# Mutational trials of a minibinder against a YbjN domain-containing protein

The target was a YbjN domain-containing protein.

Target sequence: MEQFRTYFMFRGEDDQQIFSVRTFYDRSHQIDDKPQLLESVDDWNRRTLWPKVYTHTHDDGTVRLIGEAQMLIGMGVSLEHFVSSTVSWVRAAIEFDKWLVEQLGLEQEINEADKPEDDE

Starting binder sequence: MKRKRIKVRLIDPDGEVIELTEEEIEKRYGSFPAPIILAALELLSSIPPEKMELYVVYKGTRYKIEVIEEEED

Backbone model:
């Protein structure tokens, strides 16, 4: 089962402090599919506010995606604004994965039994 | 009619646990870790915990966030 790992991070100091929400997607993609993956990621980033999505290529030759959103908090934000923004960003990160699966025809349960035959 | 009590655990990489009750979270509104915990509670009300793992990184330490529901005595 694929999981999302989401990190709430504080970076910077004083009036420059930034709150970041970063989601690591567990789905591995092959390096050979990276150009197609990058096109899909670019399309998402052009159309949506959150998350910004980017690739990370691992030492084993696979590519995984990372989604991220940030907010400057050093000047202060209300608790309600902080919680609402954070929740919205995480939900958008989940929507990205659903969207990507549909765009690329990916399924969590895709295996040889579901693999299309060459007769179509 | 039994009441449910919520506890939140912050688990560091060594397995050490900081456990917070609803009362303790309320006392810390506006400061770490309460805003993060409130967001986590709202998210986990509609997202299965097996689908999403939530972490917070604070002052160089990474904590896993877990929510526990218990019935009160």
């Amino acid at each position: 089962m694929e999981q999302f790992r989401t990190y709430f991070m504080f970076r910077g100091e004083d009036d420059q402090q930034i709150f970041s929400v970063r989601t690591f997607y567990d789905r591995s993609h092959q390096i050979d599919d990276k150009p197609q993956l990058l096109e899909s990621v670019d399309d998402w980033n052009r159309r949506t506010l959150w998350p910004k999505v980017y690739t990370h290529t691992h030492d084993d030759g696979t590519v995984r995606l990372i989604g991220e959103a940030q907010m400057l908090i050093g000047m202060g934000v209300s608790l309600e604004h902080f919680v609402s923004s954070t929740v919205s960003w995480v939900r958008a990160a989940i929507e990205f994965d659903k969207w990507l699966v549909e765009q690329l025809g990916l399924e969590q349960e895709i295996n040889e039994a579901d693999k299309p035959e060459d007769d179509e | 009619m039994k009441r449910k009590r919520i506890k939140v655990r912050l688990i560091d990489p060594d397995g050490e646990v900081i456990e917070l009750t609803e009362e303790e979270i309320e006392k810390r509104y506006g400061s770490f870790p309460a805003p993060i915990i409130l967001a986590a509670l709202e998210l986990l009300s509609s997202i299965p915990p097996e689908k999403m793992e939530l972490y917070v990184v604070y002052k160089g330490t990474r904590y896993k966030i877990e929510v526990i529901e218990e019935e009160e005595d």

All structures and outcomes below were predicted by a model and, though plausible, were not verified by experiment.

## Trial 1: p.Ala39Trp + p.Tyr55Leu

The mutations p.Ala39Trp + p.Tyr55Leu gave a large predicted loss, leaving the starting design as the current lead. Binder Ala39, in helix 2, had rested against target Thr86, while Tyr55, in binder strand 3, had lain across target Arg5 and Tyr7. The variant could not be placed reliably. Tryptophan may have crowded the helix, and leucine may have covered the target strand poorly.

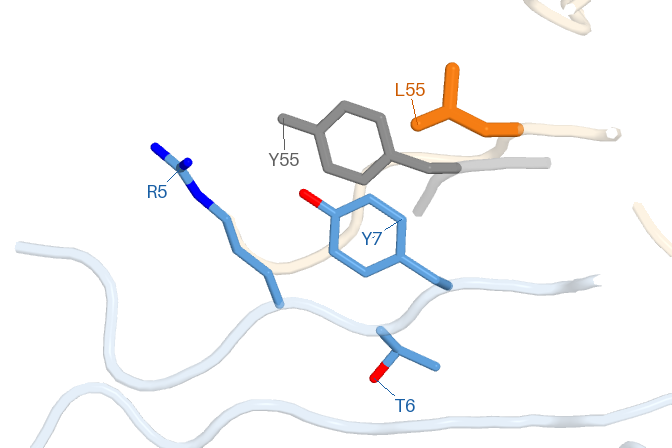
The p.Tyr55Leu site, with the old side chain in gray, the new one in orange, and target Arg5, Thr6 and Tyr7 in blue. These views use one predicted model apiece and draw its polar contacts as dashes; only those that persist from model to model count as bonds in the text.

## Trial 2: p.Ala39Arg + p.Arg62Phe

With p.Ala39Arg + p.Arg62Phe, the design came out far behind in the prediction. Again, no dependable binding geometry emerged. A long, charged arginine plausibly fitted badly in the largely nonpolar surroundings of target Thr86, although replacing Arg62, which had reached target Tyr7 from binder strand 4, could also have contributed.

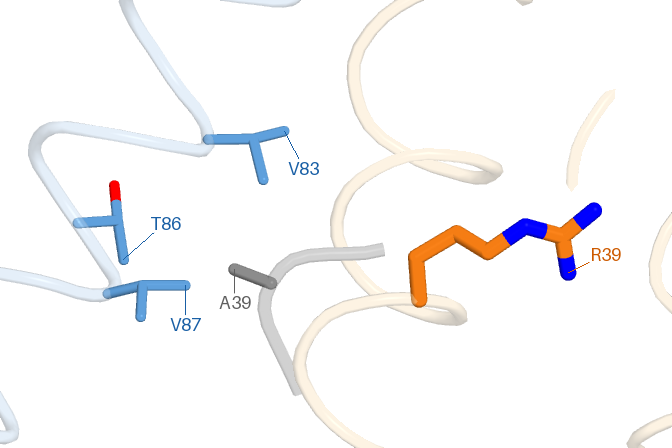
The p.Ala39Arg variant laid onto the earlier design's pose, beside target Val83, Thr86 and Val87.

## Trial 3: p.Ala39Val + p.Lys51Asn

Predicted affinity increased with p.Ala39Val + p.Lys51Asn, and this variant became the current lead. Binder Val39 kept alanine's contact with target Thr86 and also reached Phe8, Phe82 and Val83, suggesting that a small branched side chain filled spare hydrophobic space. In the binder loop, Asn51 retained the backbone hydrogen bond to target Phe4 but leaned against Met1 instead of Phe4. Binder strand 3 also gained contacts with target Phe10, including a backbone hydrogen bond from Val57. Neither mutation was tested alone.

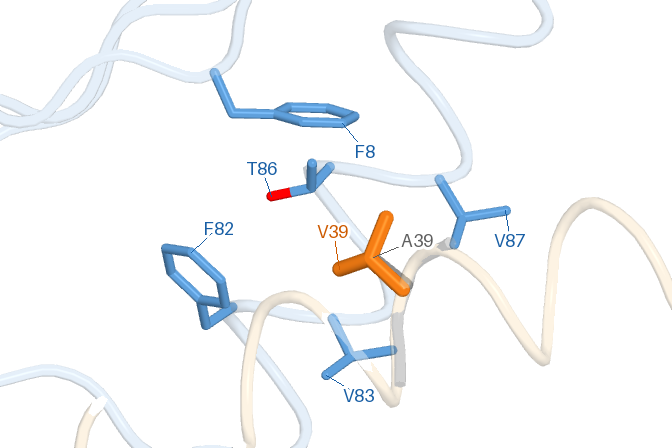
The p.Ala39Val site with target Phe8, Phe82, Val83, Thr86 and Val87.

## Trial 4: p.Glu50Arg + p.Glu53Ile

The pair p.Glu50Arg + p.Glu53Ile left predicted affinity essentially unchanged and was not retained. Binder loop position 50 made no persistent target contact with either charge. Binder Ile53 touched target Gln3 instead of Arg5 and preserved the backbone hydrogen bonds to Phe4 and Thr6. Such strand pairing needs no particular side chain, which may explain the tolerance.

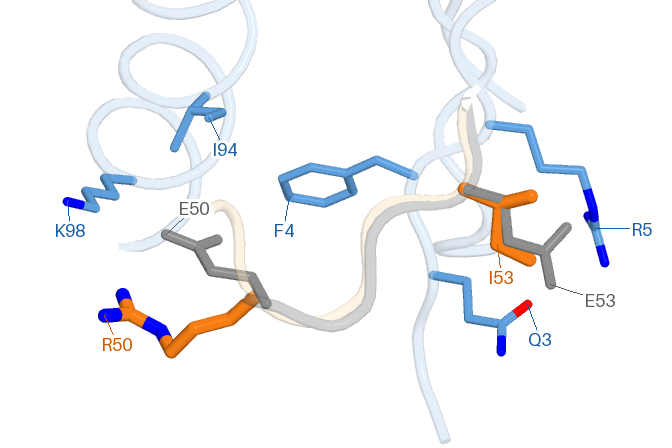
The p.Glu53Ile and p.Glu50Arg sites with target Gln3, Phe4, Arg5, Ile94 and Lys98.

## Trial 5: p.Asn51Asp + p.Val56Leu + p.Thr61Lys

The design bearing p.Asn51Asp + p.Val56Leu + p.Thr61Lys was inferior by the score and was set aside. Binder Asp51 kept its backbone bond to target Phe4 but lost touch with Met1. Binder Leu56 met target Phe8 and Phe10, as valine had, and binder position 61 remained outside the interface. The added charges or leucine's different shape may have been unfavorable, but the contacts identified no clear cause.

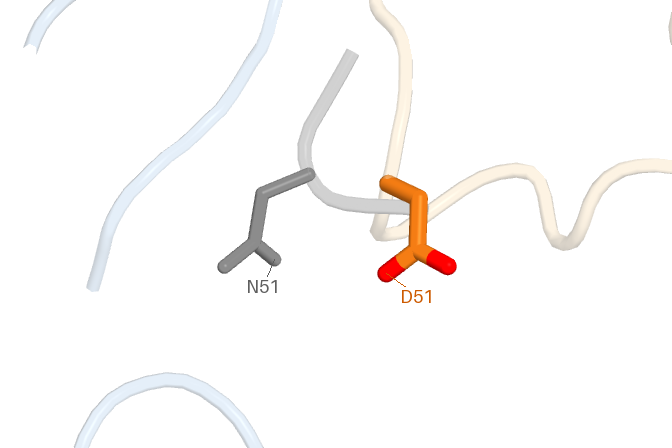
The p.Asn51Asp site, with the old binder laid onto the new pose and no target residue near enough to draw.

## Trial 6: p.Leu38Tyr + p.Glu50Val

The combination p.Leu38Tyr + p.Glu50Val came out about level in the prediction, so the current lead stood. In the binder helix, Tyr38 contacted target Leu79 just as leucine had. Binder Val50 acquired a nonpolar contact with target Ile94, yet this addition brought no evident net benefit.

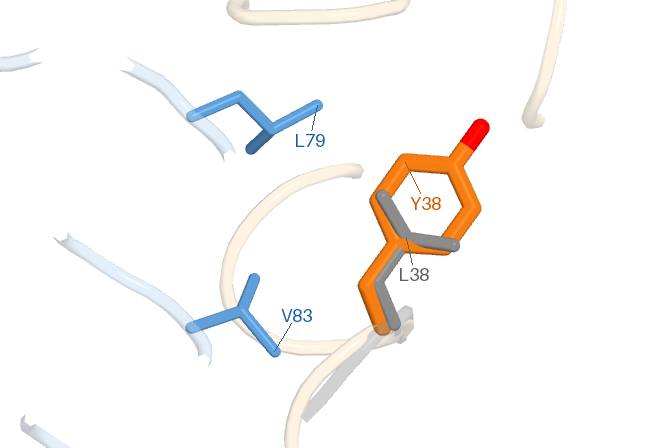
The p.Leu38Tyr site beside target Leu79 and Val83.

## Trial 7: p.Tyr29Val + p.Asn51Tyr + p.Leu54Phe

The variant with p.Tyr29Val + p.Asn51Tyr + p.Leu54Phe was expected to be a stronger binder and became the current lead. Binder Tyr51 kept the backbone bond to target Phe4, settled against Phe4 and Ile94, and hydrogen-bonded to Asp97. Binder Phe54 added target Val90 to leucine's contacts with Thr6 and Phe8. Both rings thus spanned the target's strand and helix, a plausible source of the gain, although no mutation was isolated. Loop residue Val29 of the binder still touched target Leu79.

Elsewhere, binder Leu43 reached target Arg91, binder Leu44 reached target Phe8, and the backbone of binder Pro49 bonded to target Gln3. Binder Val39 withdrew from target Phe8 and Phe82, and binder Ser46 lost its hydrogen bond to target Arg91.

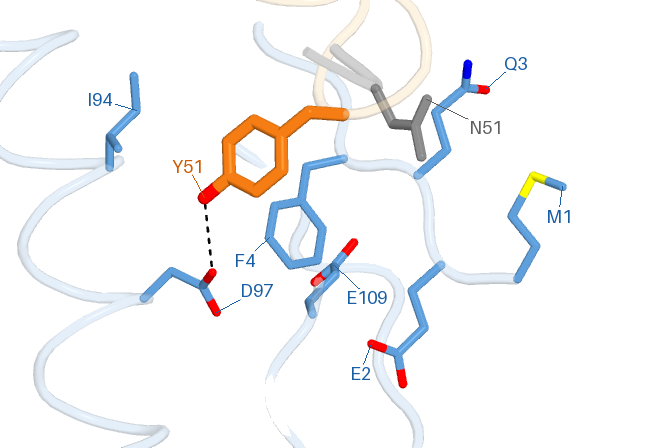
The p.Asn51Tyr site with target residues including Met1, Phe4, Ile94 and Asp97.

## Trial 8: p.Phe32Tyr + p.Tyr51Asn

Predicted affinity decreased sharply with p.Phe32Tyr + p.Tyr51Asn, and neither mutation was kept. Binder loop residue Tyr32 engaged target Phe10, which phenylalanine had only grazed. However, binder Asn51 gave up the ring contacts with target Phe4 and Ile94 and the bond to Asp97, picking up Met1 instead. Asparagine was probably too short to bridge strand and helix.

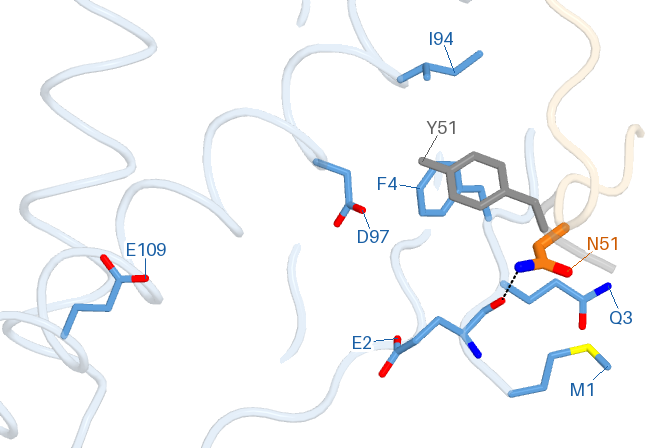
The p.Tyr51Asn site with target residues including Met1, Phe4, Ile94 and Asp97.

## Trial 9: p.Tyr51Asn + p.Val56Leu

Combining p.Tyr51Asn + p.Val56Leu made the design far inferior to the current lead by the score. Binder Asn51 retained only its backbone bond to target Phe4, and binder Leu43, Leu44 and Pro49 lost their respective contacts with target Arg91, Phe8 and Gln3. Binder Leu56 still met target Phe8 and Phe10. Removal of tyrosine was the likelier cause, though leucine had also accompanied the loss in trial 5.

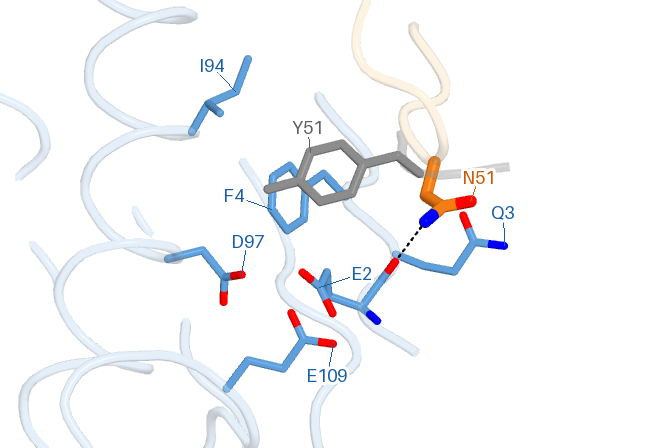
The p.Tyr51Asn site with target residues including Gln3, Phe4, Ile94 and Asp97.

## Trial 10: p.Pro35Met + p.Ile36Val + p.Tyr51Asn

A large predicted loss followed p.Pro35Met + p.Ile36Val + p.Tyr51Asn, and the variant was dropped. In the binder helix, Met35 kept target Leu79 and Phe82 as partners, and Val36 stayed against the target's aromatic cluster of Phe8, Phe10, Phe19 and Phe82. Binder Asn51 again made only its backbone bond. Its recurrence in large losses suggested that the tyrosine mattered, without excluding a cost from the helix mutations.

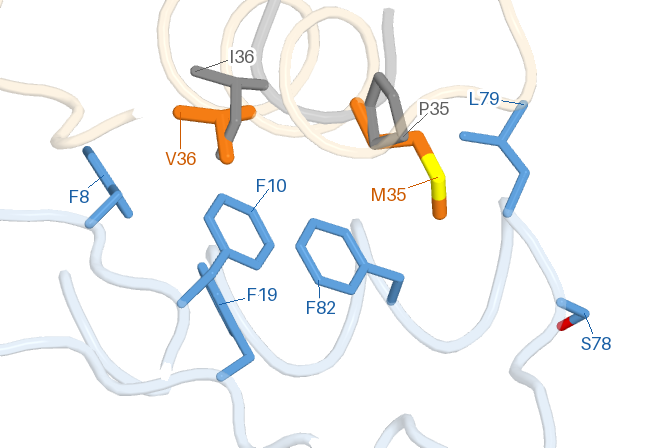
The p.Ile36Val and p.Pro35Met sites with target Phe8, Phe10, Phe19, Ser78, Leu79 and Phe82.

## Trial 11: p.Val39Phe + p.Glu53Asp

The p.Val39Phe + p.Glu53Asp design was expected to be a much weaker binder than the current lead. Binder Val39 had sat against target Val83 and Thr86, whereas phenylalanine found no lasting contact, perhaps because its ring could not fit. The shorter Asp53 maintained the binder's strand pairing but lost glutamate's hydrogen bond and close contact with target Gln3.

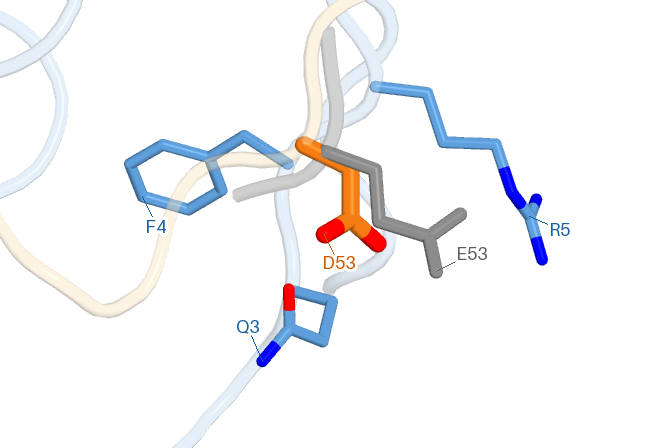
The p.Glu53Asp site beside target Gln3, Phe4 and Arg5.

## Trial 12: p.Phe32Tyr + p.Pro35Met + p.Leu38Ile

In the prediction, p.Phe32Tyr + p.Pro35Met + p.Leu38Ile came out far behind the current lead. Binder Tyr32 nestled among target Phe10, Ile73, Val77 and Phe82 and bonded to the Ile73 backbone. Binder Met35 kept proline's partners, and binder Ile38 added target Val83. Meanwhile, binder Val29, Leu44 and Val56 parted from target Leu79, Phe8 and Phe10, respectively. Local gains may have disturbed the wider fit, but the contacts did not explain the size of the loss.

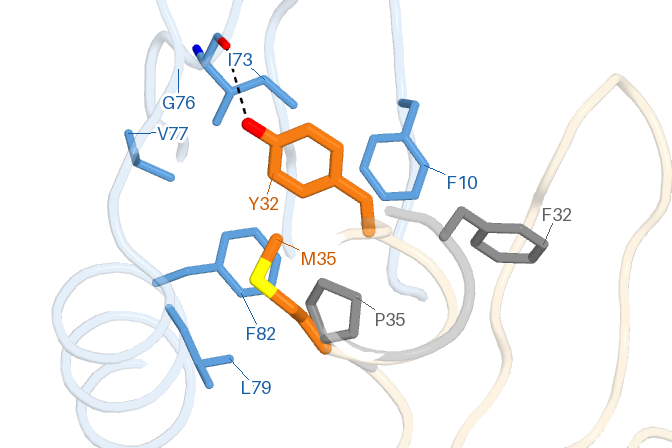
The p.Phe32Tyr and p.Pro35Met sites with target Phe10, Ile73, Gly76, Val77, Leu79 and Phe82.

## Trial 13: p.Leu43Phe + p.Phe54Met + p.Val56Ile

Predicted affinity held about steady with p.Leu43Phe + p.Phe54Met + p.Val56Ile, which were not carried forward. Binder Phe43 added target Ile94 to leucine's contacts with Val87, Val90 and Arg91. On the binder strand, Met54 kept target Phe8 and Val90 but lost Thr6, while Ile56 merely brushed target Phe8. Broader helix contact may have offset the looser strand.

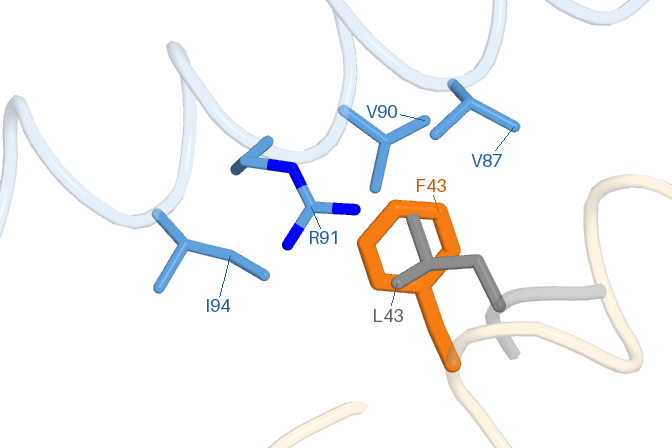
The p.Leu43Phe site with target Val87, Val90, Arg91 and Ile94.

## Trial 14: p.Phe54Met + p.Ile65Thr

The mutations p.Phe54Met + p.Ile65Thr produced a predicted loss and were discarded. Here binder Met54 touched only target Phe8, no longer spanning to Val90. In binder strand 4, the smaller, polar Thr65 lost isoleucine's contact with target Phe8. Together they probably thinned the hydrophobic cover around that ring.

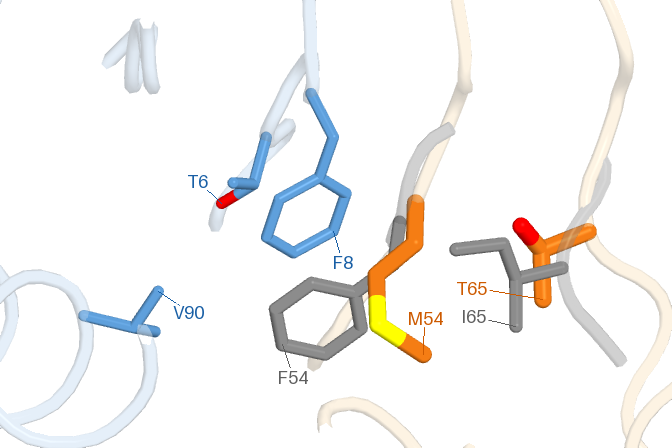
The p.Phe54Met and p.Ile65Thr sites with target Thr6, Phe8 and Val90.

## Trial 15: p.Val39Leu + p.Glu42Phe + p.Val57Trp

By the score, p.Val39Leu + p.Glu42Phe + p.Val57Trp was far inferior to the current lead. Binder Leu39 added target Phe8 and Val87, while binder position 42 shifted from target Val87 to Val83. Binder Trp57 still touched target Met9 but lost the backbone bond to Phe10. The extra bulk may have displaced the helix and frayed the strand pairing.

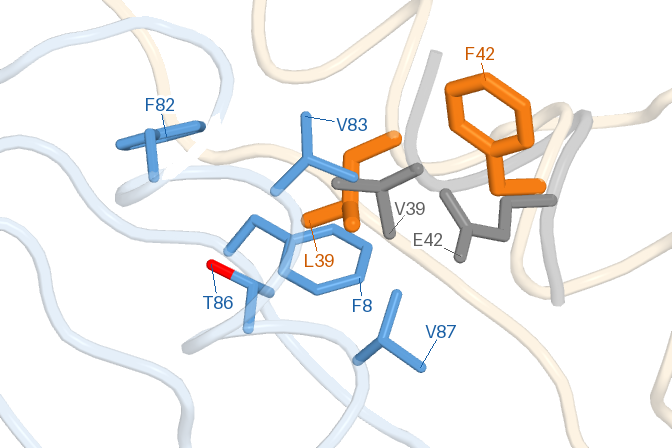
The p.Val39Leu and p.Glu42Phe sites with target Phe8, Phe82, Val83, Thr86 and Val87.

## Trial 16: p.Leu38Arg + p.Tyr58Phe + p.Ile65Phe

With p.Leu38Arg + p.Tyr58Phe + p.Ile65Phe, predicted affinity decreased greatly, and the current lead remained. Binder Arg38 only skimmed target Leu79 and Val83, a nonpolar patch ill suited to a charge. Binder Phe65 lost isoleucine's contact with target Phe8, whereas binder Phe58 preserved the contact with target Phe10. Positions 38 and 65 therefore seemed the likelier contributors.

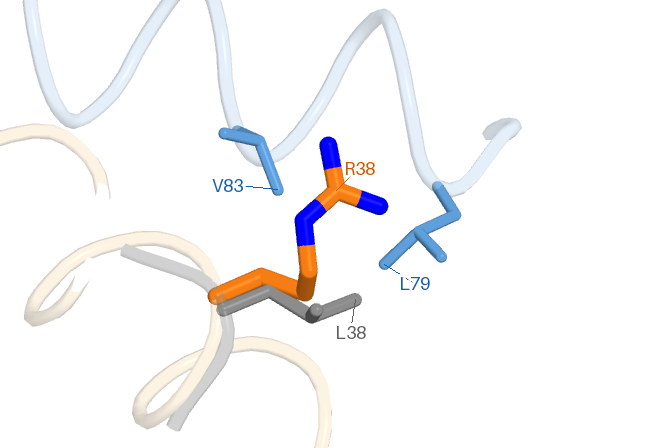
The p.Leu38Arg site beside target Leu79 and Val83.

## Trial 17: p.Pro35Leu + p.Phe54Tyr + p.Arg62Phe

The variant carrying p.Pro35Leu + p.Phe54Tyr + p.Arg62Phe was expected to be a far weaker binder and was rejected. Binder Leu35 lost target Leu79 and scarcely reached Phe82. Binder Tyr54 kept target Thr6 and Phe8 but lost Val90, possibly because its hydroxyl was costly to bury there. Binder Phe62 contacted target Tyr7, as arginine had.

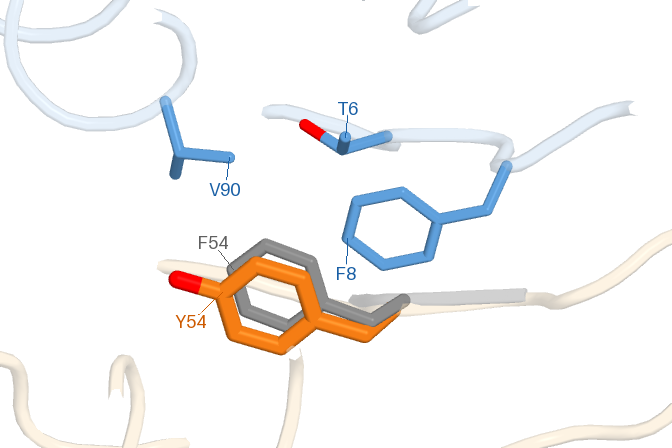
The p.Phe54Tyr site with target Thr6, Phe8 and Val90.

## Trial 18: p.Leu38Ile + p.Tyr55Phe

The pair p.Leu38Ile + p.Tyr55Phe came out behind in the prediction and was not adopted. Binder Ile38 touched target Val83 as well as Leu79, and binder Phe55 preserved tyrosine's backbone bonds and its contacts with target Arg5 and Tyr7. The mutated sites thus offered no explanation, although binder Tyr51 separated from target Ile94, hinting at a wider shift.

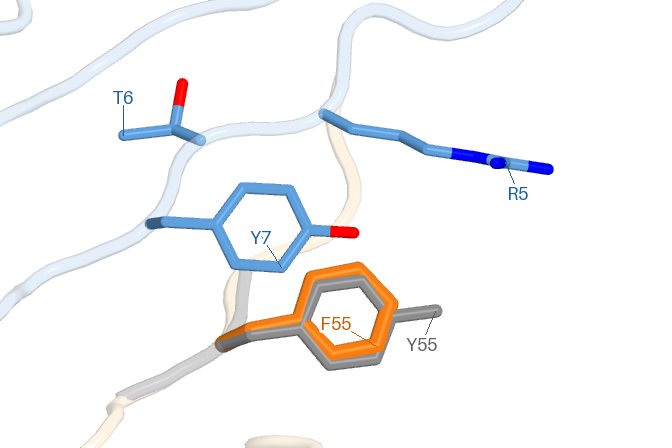
The p.Tyr55Phe site beside target Arg5, Thr6 and Tyr7.

## Final design: p.Tyr29Val + p.Ala39Val + p.Lys51Tyr + p.Leu54Phe

The best design overall arose in trial 7, building on trial 3. It was superior to the starting design by the score, and its interface was modelled with confidence.

Final binder sequence: MKRKRIKVRLIDPDGEVIELTEEEIEKRVGSFPAPIILVALELLSSIPPEYMEFYVVYKGTRYKIEVIEEEED

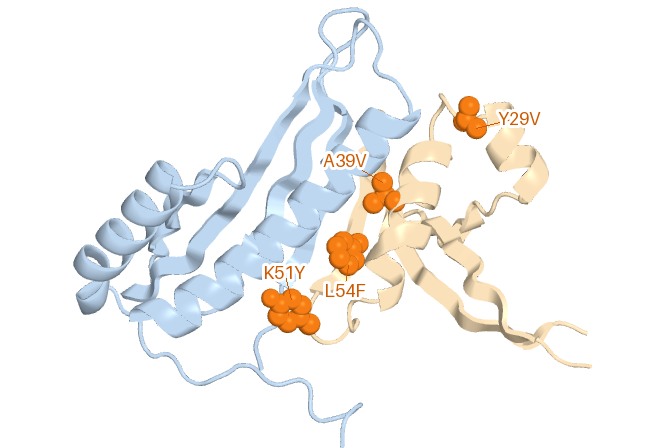
The whole final complex, with the target in pale blue, the binder in pale orange, and side chains that differ from the start as orange spheres.

## What the predictions favored

The predictions favored a binder that paired with the target's strand while laying a helix over the adjacent hydrophobic surface. Binder positions 51, 53, 55 and 57 supplied backbone hydrogen bonds to target Phe4, Thr6, Phe8 and Phe10. The preferred side chains bridged to the target helix: tyrosine at 51 reached target Ile94 and Asp97, and phenylalanine at 54 reached target Val90.

Along the binder helix, the favored arrangement placed nonpolar Pro35 and Leu38 against target Leu79, Ile36 in the target's aromatic cluster, a compact valine at 39 against target Val83 and Thr86, and a larger hydrophobic residue at 43. Binder Leu44, Val56 and Ile65 provided aliphatic cover for target Phe8, while binder position 50 tolerated varied chemistry.

The changes to avoid, inferred from combined mutations, were residues larger than valine at 39, removal of Tyr51 or Pro35, tyrosine at 32 or 54, a charge at 38, bulk at 57, and polar or aromatic replacements for Ile65. Added local contacts often brought no predicted gain when established ones were lost elsewhere.